# Reading the interface of a minibinder against a DUF507 family protein

The starting design is a 69-residue, three-helix minibinder that lays its second and third helices against a DUF507 family protein from a Deltaproteobacteria bacterium.

Target: MVRPMRVPESSCQHIADRMLTVLSEKNLIRLRGERKSLVDKVTATLLDNFRQEEVIEKDAERLADEHLRSAPGGVDRRRVVQMIKQRLAEERRFAL

Starting binder: QKLSKKQYKKIAKGFDKALEENQGEEFEFTEEEVKELMKELKKEFPGISTKTLIKALIALAEVLKDYLQ

Modelled complex:
Amino acid sequence: MVRPMRVPESSCQHIADRMLTVLSEKNLIRLRGERKSLVDKVTATLLDNFRQEEVIEKDAERLADEHLRSAPGGVDRRRVVQMIKQRLAEERRFAL
Amino acid sequence: QKLSKKQYKKIAKGFDKALEENQGEEFEFTEEEVKELMKELKKEFPGISTKTLIKALIALAEVLKDYLQ
């Protein structure tokens, strides 16, 4: 079973491949035989984006757990994680 | 869910650059064309979130811009 929070590289490759195919079918681009190189570059860029978001998520969860250790009752952990995640993304200039 | 106006413009500019260099013609890639592409991707990948598909479109635009320098 594939975990929803970790996008595999094969999914990124498939998405990249289909995007370029749709663009070609609609006559929006015309590739000159470097399709595989372009697919690989888009795949890598997309995968790197997901991996960076995973790092931000893990850091936000750790900081949320540290915060909640001193104020356990009545605080929604999920909301705290999202608040910290948004802040970390802003600090690191990462678009969530 | 929805791309922001700024994101649509960024993606459109990336595609415009690729179209100019791949086709030898100047051509403006429009926000409406990005919306149509998003519709096609959602049909192809119904189990993939809109957020993921948006990130994929942005990645494509960034690579196309750099690829053609």

Binder helix 2 and the following loop cover target H14 through K26, while helix 3 runs along target E34 through E53. Both helices meet target M19. Every structure and binding change here comes from a computational model, not from measurement.

Each mutant is compared with the reference, the best design up to that point. Residues belong to the binder unless labelled as the target's.

## 1. K51G

K51, in helix 3, forms a salt bridge with target E53 but also sits near the like-charged target K85. In summary, K51G is a predicted setback.

The model cannot place this mutant reliably, so there are no new contacts to read. Glycine removes the charge and tends to destabilize helices, and either could matter.

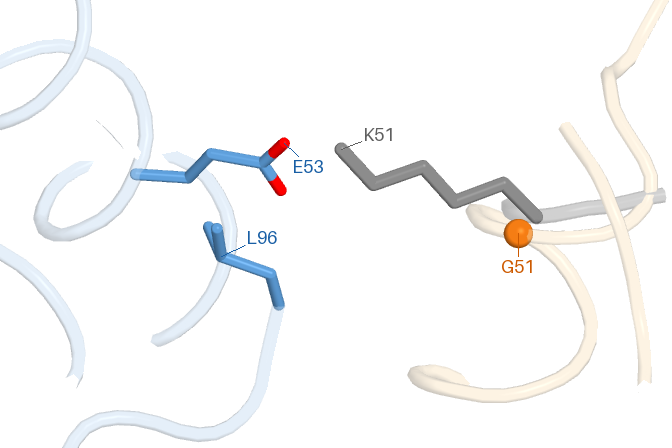
K51G near target E53 and L96, with the old side chain gray, the new one orange and target residues blue. These views use one predicted model apiece and draw its polar contacts as dashes; only those that persist from model to model count as bonds in the text.

## 2. V63H

V63, in helix 3, rests against target K41 and V42. For this binder, V63H is predicted to help binding, and it becomes the reference.

Histidine keeps those contacts and adds a hydrogen bond to target T45, probably the source of the gain, since valine's side chain cannot make one. Elsewhere, E33 meets target L28, and K51 trades its salt bridge for contacts with target L96.

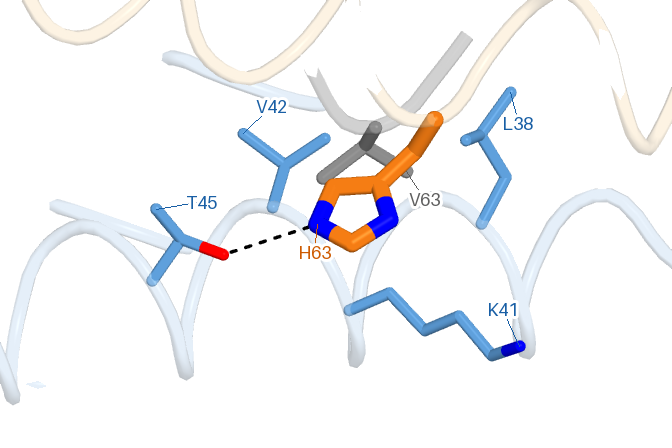
V63H beside target L38, K41, V42 and T45.

## 3. T52V

T52, in helix 3, lies against target F50. Swapping in T52V should, by the model, make a stronger binder, so the edit is carried forward.

Valine has nearly threonine's shape, with a methyl replacing the hydroxyl. It touches both target F50 and V7, a greasy pair that likely prefers a fully nonpolar neighbor. K51 also regains its salt bridge to target E53.

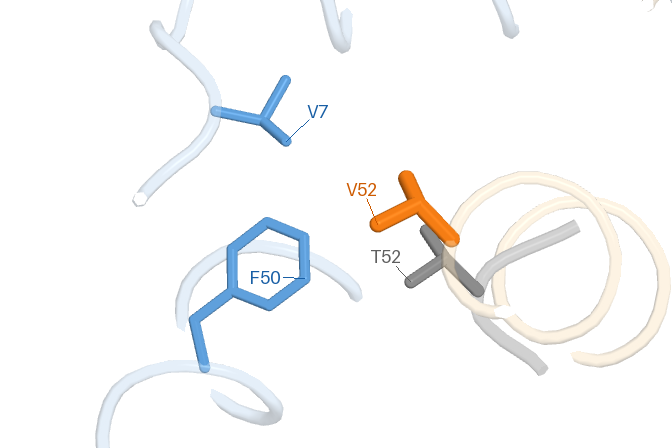
T52V with target V7 and F50.

## 4. L19K + K55S + E62N

L19, in helix 1, contacts target I29. In helix 3, K55 hydrogen-bonds to target N49 and the backbone of target A95, while E62 grazes target T45. With these edits in place, the modelled binder plausibly binds much worse.

K19 shifts to target L28, S55 only brushes target L46, and N62 finds no lasting partner. V52 also loses target V7. Serine's inability to reach lysine's hydrogen-bond partners is a likely cost, though it is not tested alone.

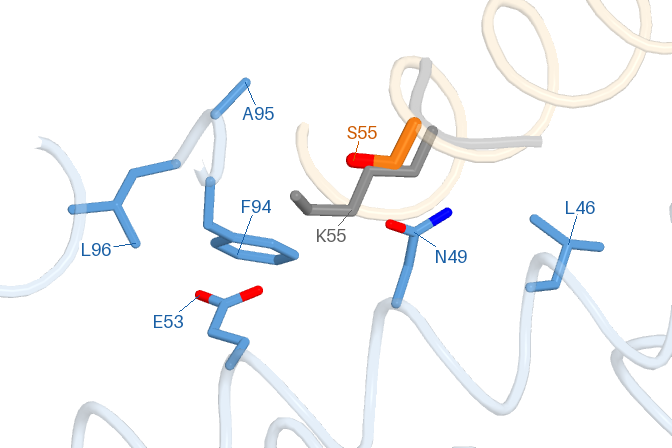
K55S among target L46, N49, E53 and F94 through L96.

## 5. L37E + K55R + A56V

L37, in helix 2, covers target V22 and L23. K55 bonds to target N49 and A95, and its neighbor A56 nestles against target M19 and L46. The calculations indicate that this set disfavors complex formation.

E37 keeps only target V22, putting a charge on a hydrophobic patch. R55 retains target N49 and pairs with target E53 but loses the backbone bond. V56 touches target I15 and L46, leaving target M19. Any of these changes could outweigh the new salt bridge.

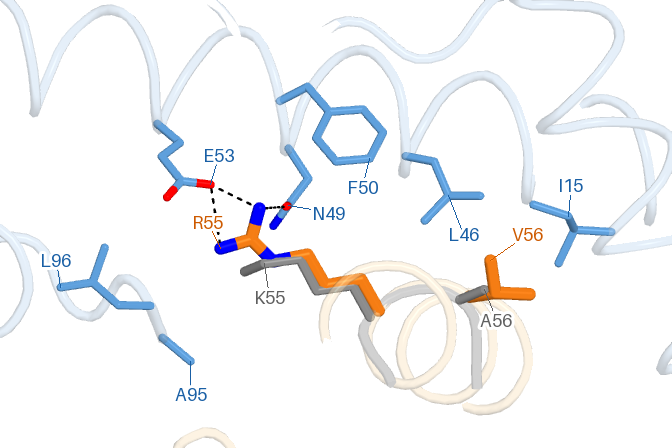
K55R and A56V near target I15, L46, N49 and E53.

## 6. F29I + E33N + E62K

F29, in the loop before helix 2, contacts target L23 and L28. E33, in helix 2, skims target L28, as E62 does target T45. The combination comes out as a predicted improvement and becomes the reference.

Binder I29 and N33 both sit against target L28, while K62 makes no persistent contact. F27 now reaches target N27, I29 and R30, although E44 loses its salt bridge to target R18. A closer fit between the two loops may explain the gain, but no single edit can take the credit.

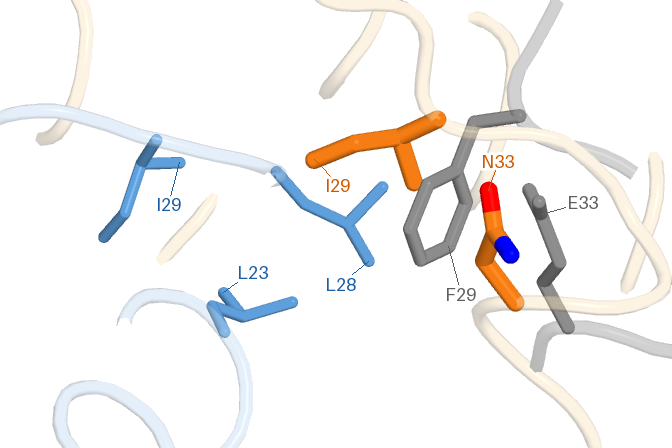
F29I and E33N by target L23, L28 and I29.

## 7. K51L + L57W

K51 pairs with target E53, and L57, also in helix 3, touches target M19. For this binder, the two edits are expected to hinder binding.

L51 has no stable partner, while W57 spans target M19 and L23. E44 recovers target R18, but F27 loses target R30. Losing the lysine may be the cost, as with K51G, though tryptophan's bulk could also contribute.

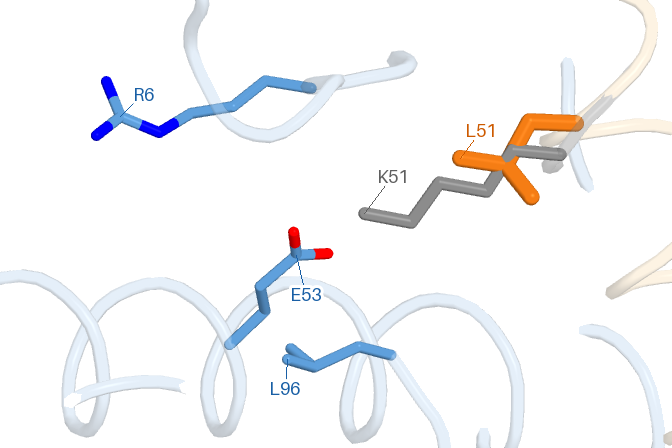
K51L near target R6, E53 and L96.

## 8. L19M + K51L + A56K

L19 lightly touches target L28 and I29, K51 pairs with target E53, and A56 faces target M19 and L46. Swapping in this trio leaves a far weaker binder in the prediction.

No trustworthy bound arrangement emerges. A56K is a natural suspect, because it puts a long, charged side chain into a snug hydrophobic spot, but the other edits cloud the attribution.

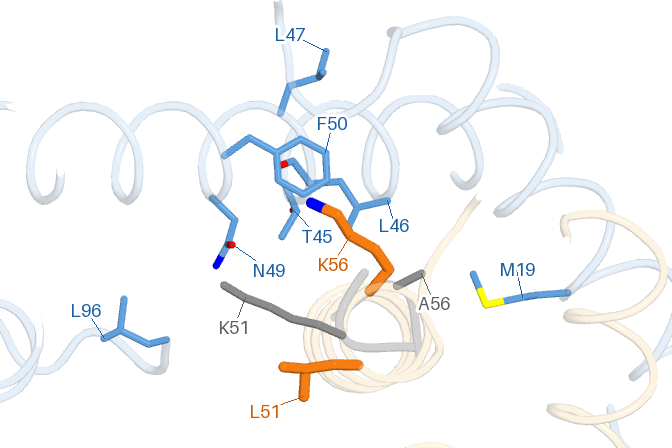
A56K and K51L laid onto the earlier design's pose, near target M19, L46, F50 and L96.

## 9. F45K + L53Y + A56L

F45, in the loop after helix 2, covers target H14, I15 and R18. L53, in helix 3, touches target I15, and A56 meets target M19 and L46. With these substitutions, predicted binding is much worse.

K45 retains only target H14. Y53 stays on target I15, and L56 adds that residue to alanine's contacts. E44 gains bonds to target H14 and R18. Losing the aromatic cover and crowding position 56 could each outweigh those additions.

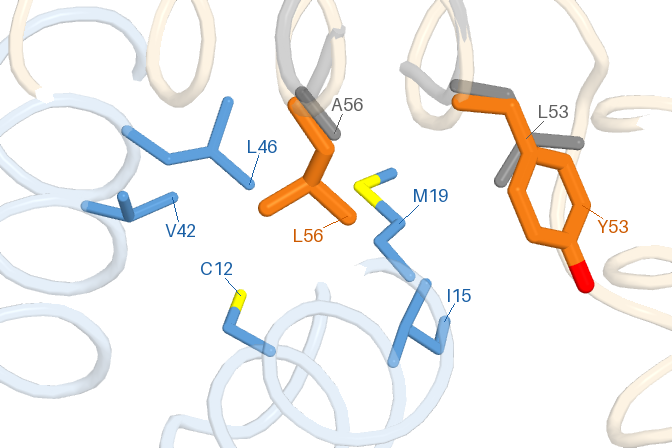
A56L and L53Y among target C12, I15, M19, V42 and L46.

## 10. F45W + A56K

F45 lies across target H14, I15 and R18, and A56 sits against target M19 and L46. The calculations indicate that this pair strongly disfavors complex formation.

The model again finds no dependable placement. Both mutants containing A56K behave this way, which strengthens the suspicion about burying a lysine here and leaves tryptophan's own effect unknown.

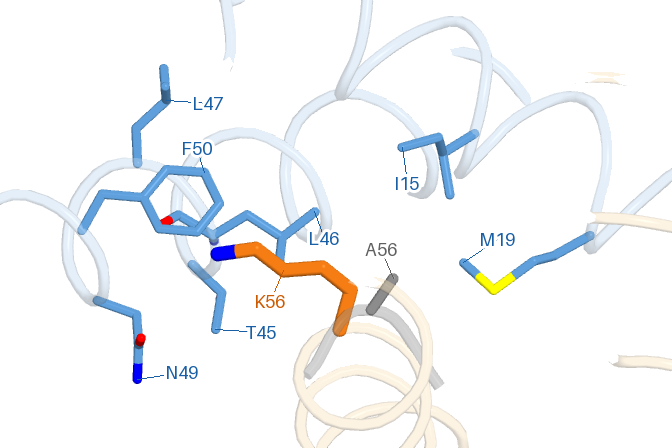
A56K laid onto the earlier design's pose, near target I15, M19, L46 and F50.

## 11. L19H + G24N

L19 makes glancing contact with target L28 and I29, while G24, in a loop, has no regular target partner. The predicted result is an improvement, and both edits enter the reference.

H19 hydrogen-bonds to the backbone of target L28 and leans on target I29, whereas N24 stays out of contact. Salt bridges form from E26 to target R30 and from E44 to target R18, and Q69 makes a backbone hydrogen bond with target R30. Histidine plausibly anchors the target loop, but N24 might help indirectly by reshaping the binder's own.

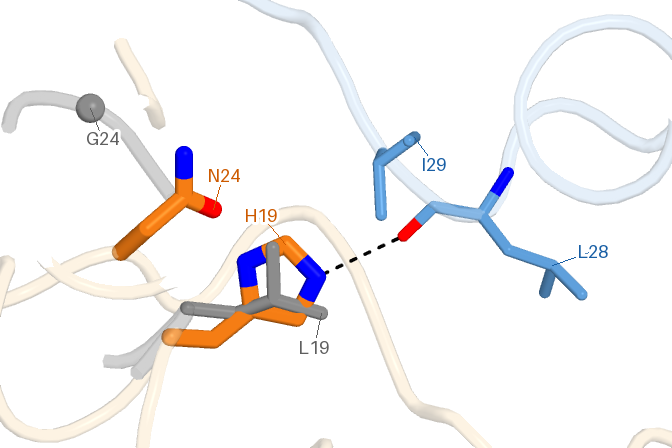
L19H and G24N, shown with target L28 and I29.

## 12. F45L

F45 still covers target H14, I15 and R18. For this binder, F45L is computed to hinder binding.

Leucine touches the same residues, so its partners alone do not explain the drop. Nearby, E36 loses target K26, L37 loses target M19, and L41 moves from target R18 to V22. Phenylalanine's broad ring may seat helix 2 better.

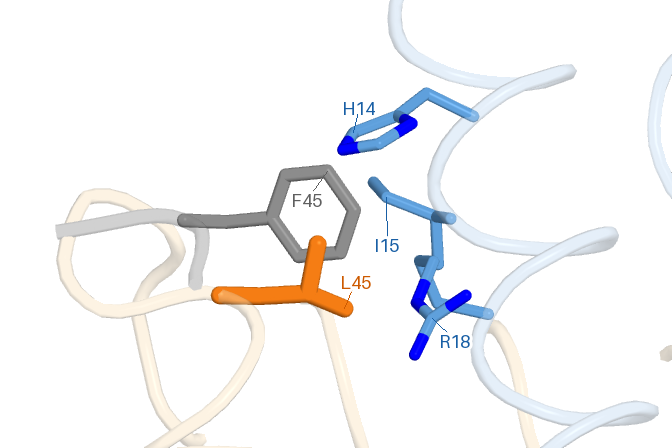
F45L against target H14, I15 and R18.

## 13. A56I + A59T + Q69E

A56 contacts target M19 and L46, and A59, a helical turn along, touches target T45. The terminal Q69 lies against target R30 and R32, bonded backbone to backbone with the former. Swapping in these edits gives a weaker predicted binder.

I56 adds target I15, T59 adds target V42 and L46, and E69 gains a salt bridge to target R30. However, L37 loses target M19 and L41 loses target R18. The larger, beta-branched residues may strain helix 3 or wedge the interface apart, so more contacts need not mean a better fit.

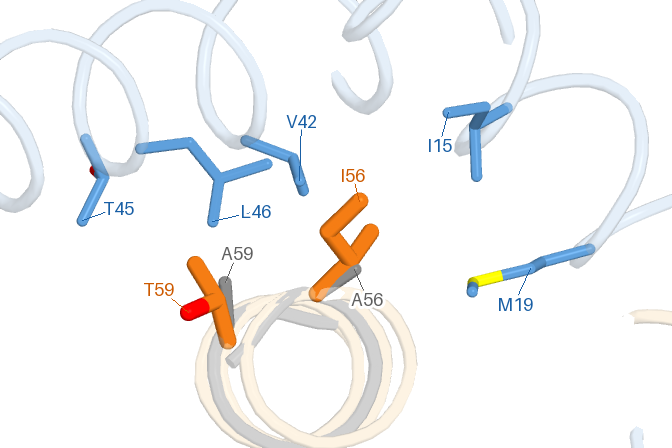
A56I and A59T facing target I15, M19, V42, T45 and L46.

## 14. Q69H

Q69 rests on target R30 and R32 and shares a backbone hydrogen bond with the former. With Q69H in place, the model suggests about the same binding, and the reference keeps glutamine.

Histidine preserves those contacts and adds a hydrogen bond to the backbone of target L31. At a chain end, such a bond may do little more than replace one to water.

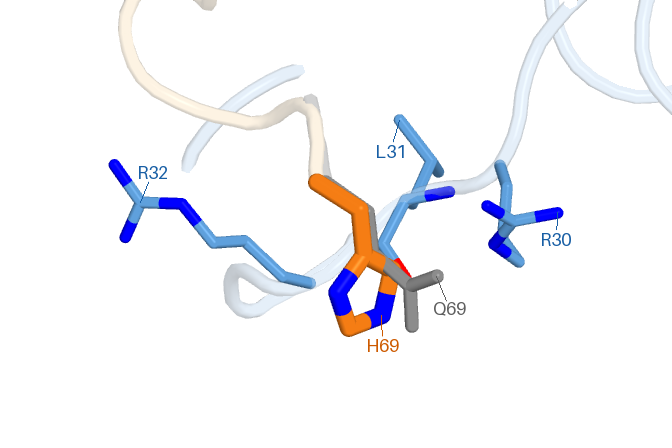
Q69H alongside target R30, L31 and R32.

## 15. A56L + Y67R

A56 fits against target M19 and L46. Y67, at the end of helix 3, contacts target S37, L38 and K41, hydrogen-bonding to target S37 and, through its backbone, to target R32. The calculations indicate that these edits strongly disfavor complex formation.

The complex is too uncertain to interpret. Leucine may crowd position 56, while arginine removes an aromatic ring and brings positive charge near target K41.

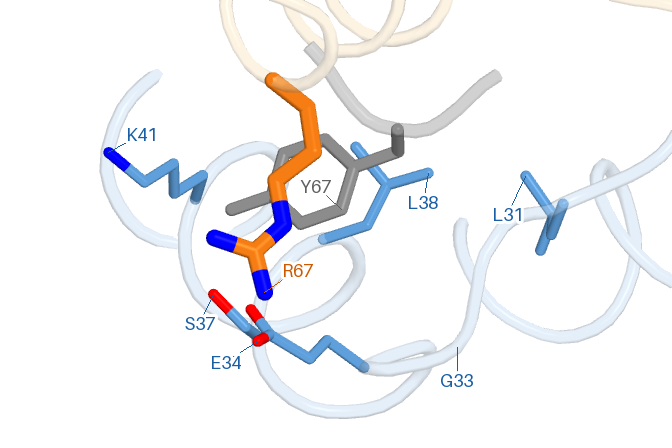
Y67R laid onto the earlier design's pose, near target E34, S37, L38 and K41.

## 16. Y67E

Y67 lies along target S37, L38 and K41, with hydrogen bonds to target S37 and R32. In summary, Y67E is a large predicted setback.

Glutamate keeps target L38 and forms a salt bridge with target K41, but both hydrogen bonds disappear. H19 also loses target L28 and I29, and F27 loses target R30. Tyrosine probably helps hold this whole end of the interface together, a job neither charged replacement appears to do.

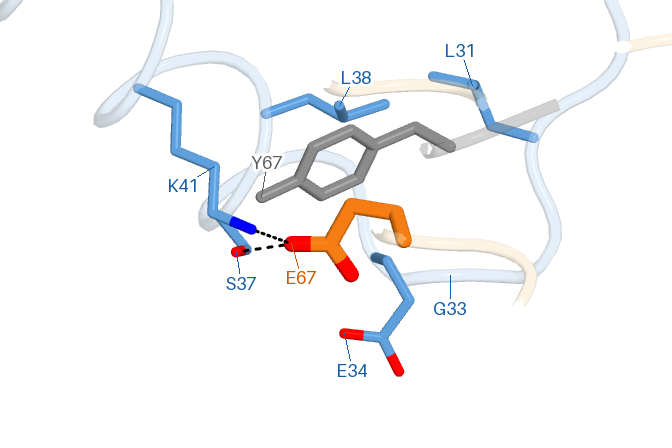
Y67E among target L31, E34, S37, L38 and K41.

## 17. E36I + E40D

In helix 2, E36 forms a salt bridge with target K26, and E40 with target R18. For this binder, the pair is predicted to hinder binding severely.

I36 scarcely reaches target K26, and the shorter D40 pairs with that lysine instead of target R18. H19 loses its hold on the target loop, and L37 loses target M19. The glutamates likely help position helix 2, though their separate contributions are unresolved.

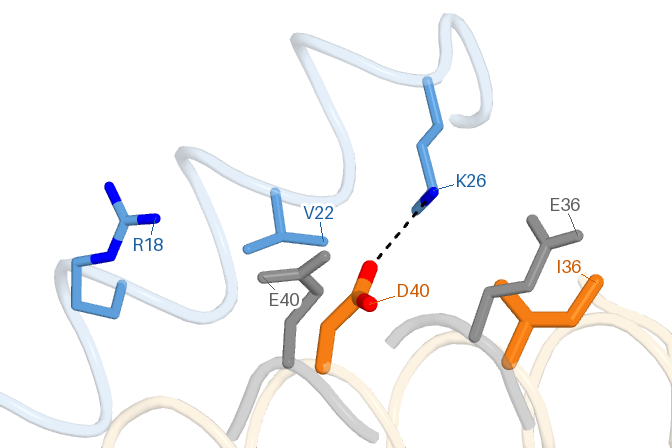
E36I and E40D near target R18, V22 and K26.

## What this target wants from a binder

The best design is mutant 11, carrying L19H + G24N + F29I + E33N + T52V + E62K + V63H. It is predicted to bind far better than the start, and its interface is modelled with confidence.

Final binder: QKLSKKQYKKIAKGFDKAHEENQNEEFEITEENVKELMKELKKEFPGISTKVLIKALIALAKHLKDYLQ

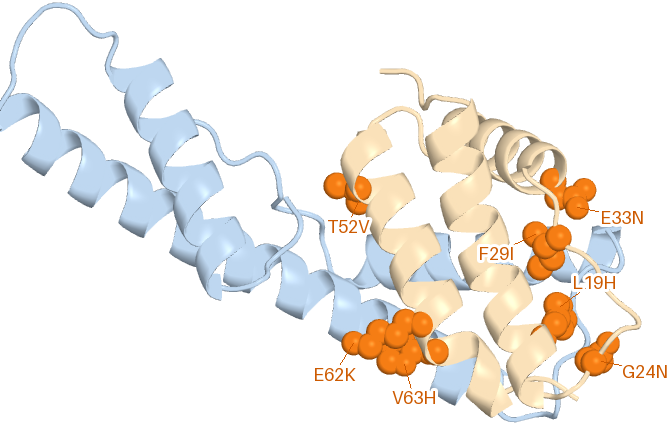
The final complex, with the target pale blue, the binder pale orange and side chains that differ from the start as orange spheres.

The predictions favor a hydrophobic center, with L37, L41, L57 and L60 around target M19 and a small alanine at 56. Every mutant enlarging that alanine fares worse, although always alongside other edits. Single edits support valine at 52 against target V7 and F50, histidine at 63 bonding to target T45, phenylalanine at 45 over target H14, I15 and R18, and tyrosine at 67 along target S37, L38 and K41.

Around the rim, the model favors long, charged side chains: glutamates at 36, 40 and 44 facing target K26 and R18, and lysines at 51 and 55 toward target E53, N49 and A95. H19 and F27 engage the target's loop from N27 to R30, while position 69 accepts glutamine or histidine.

The predictions argue against bulk or charge at 56, glycine at 51, and trading away the rings at 45 and 67, even when the replacement offers a new salt bridge.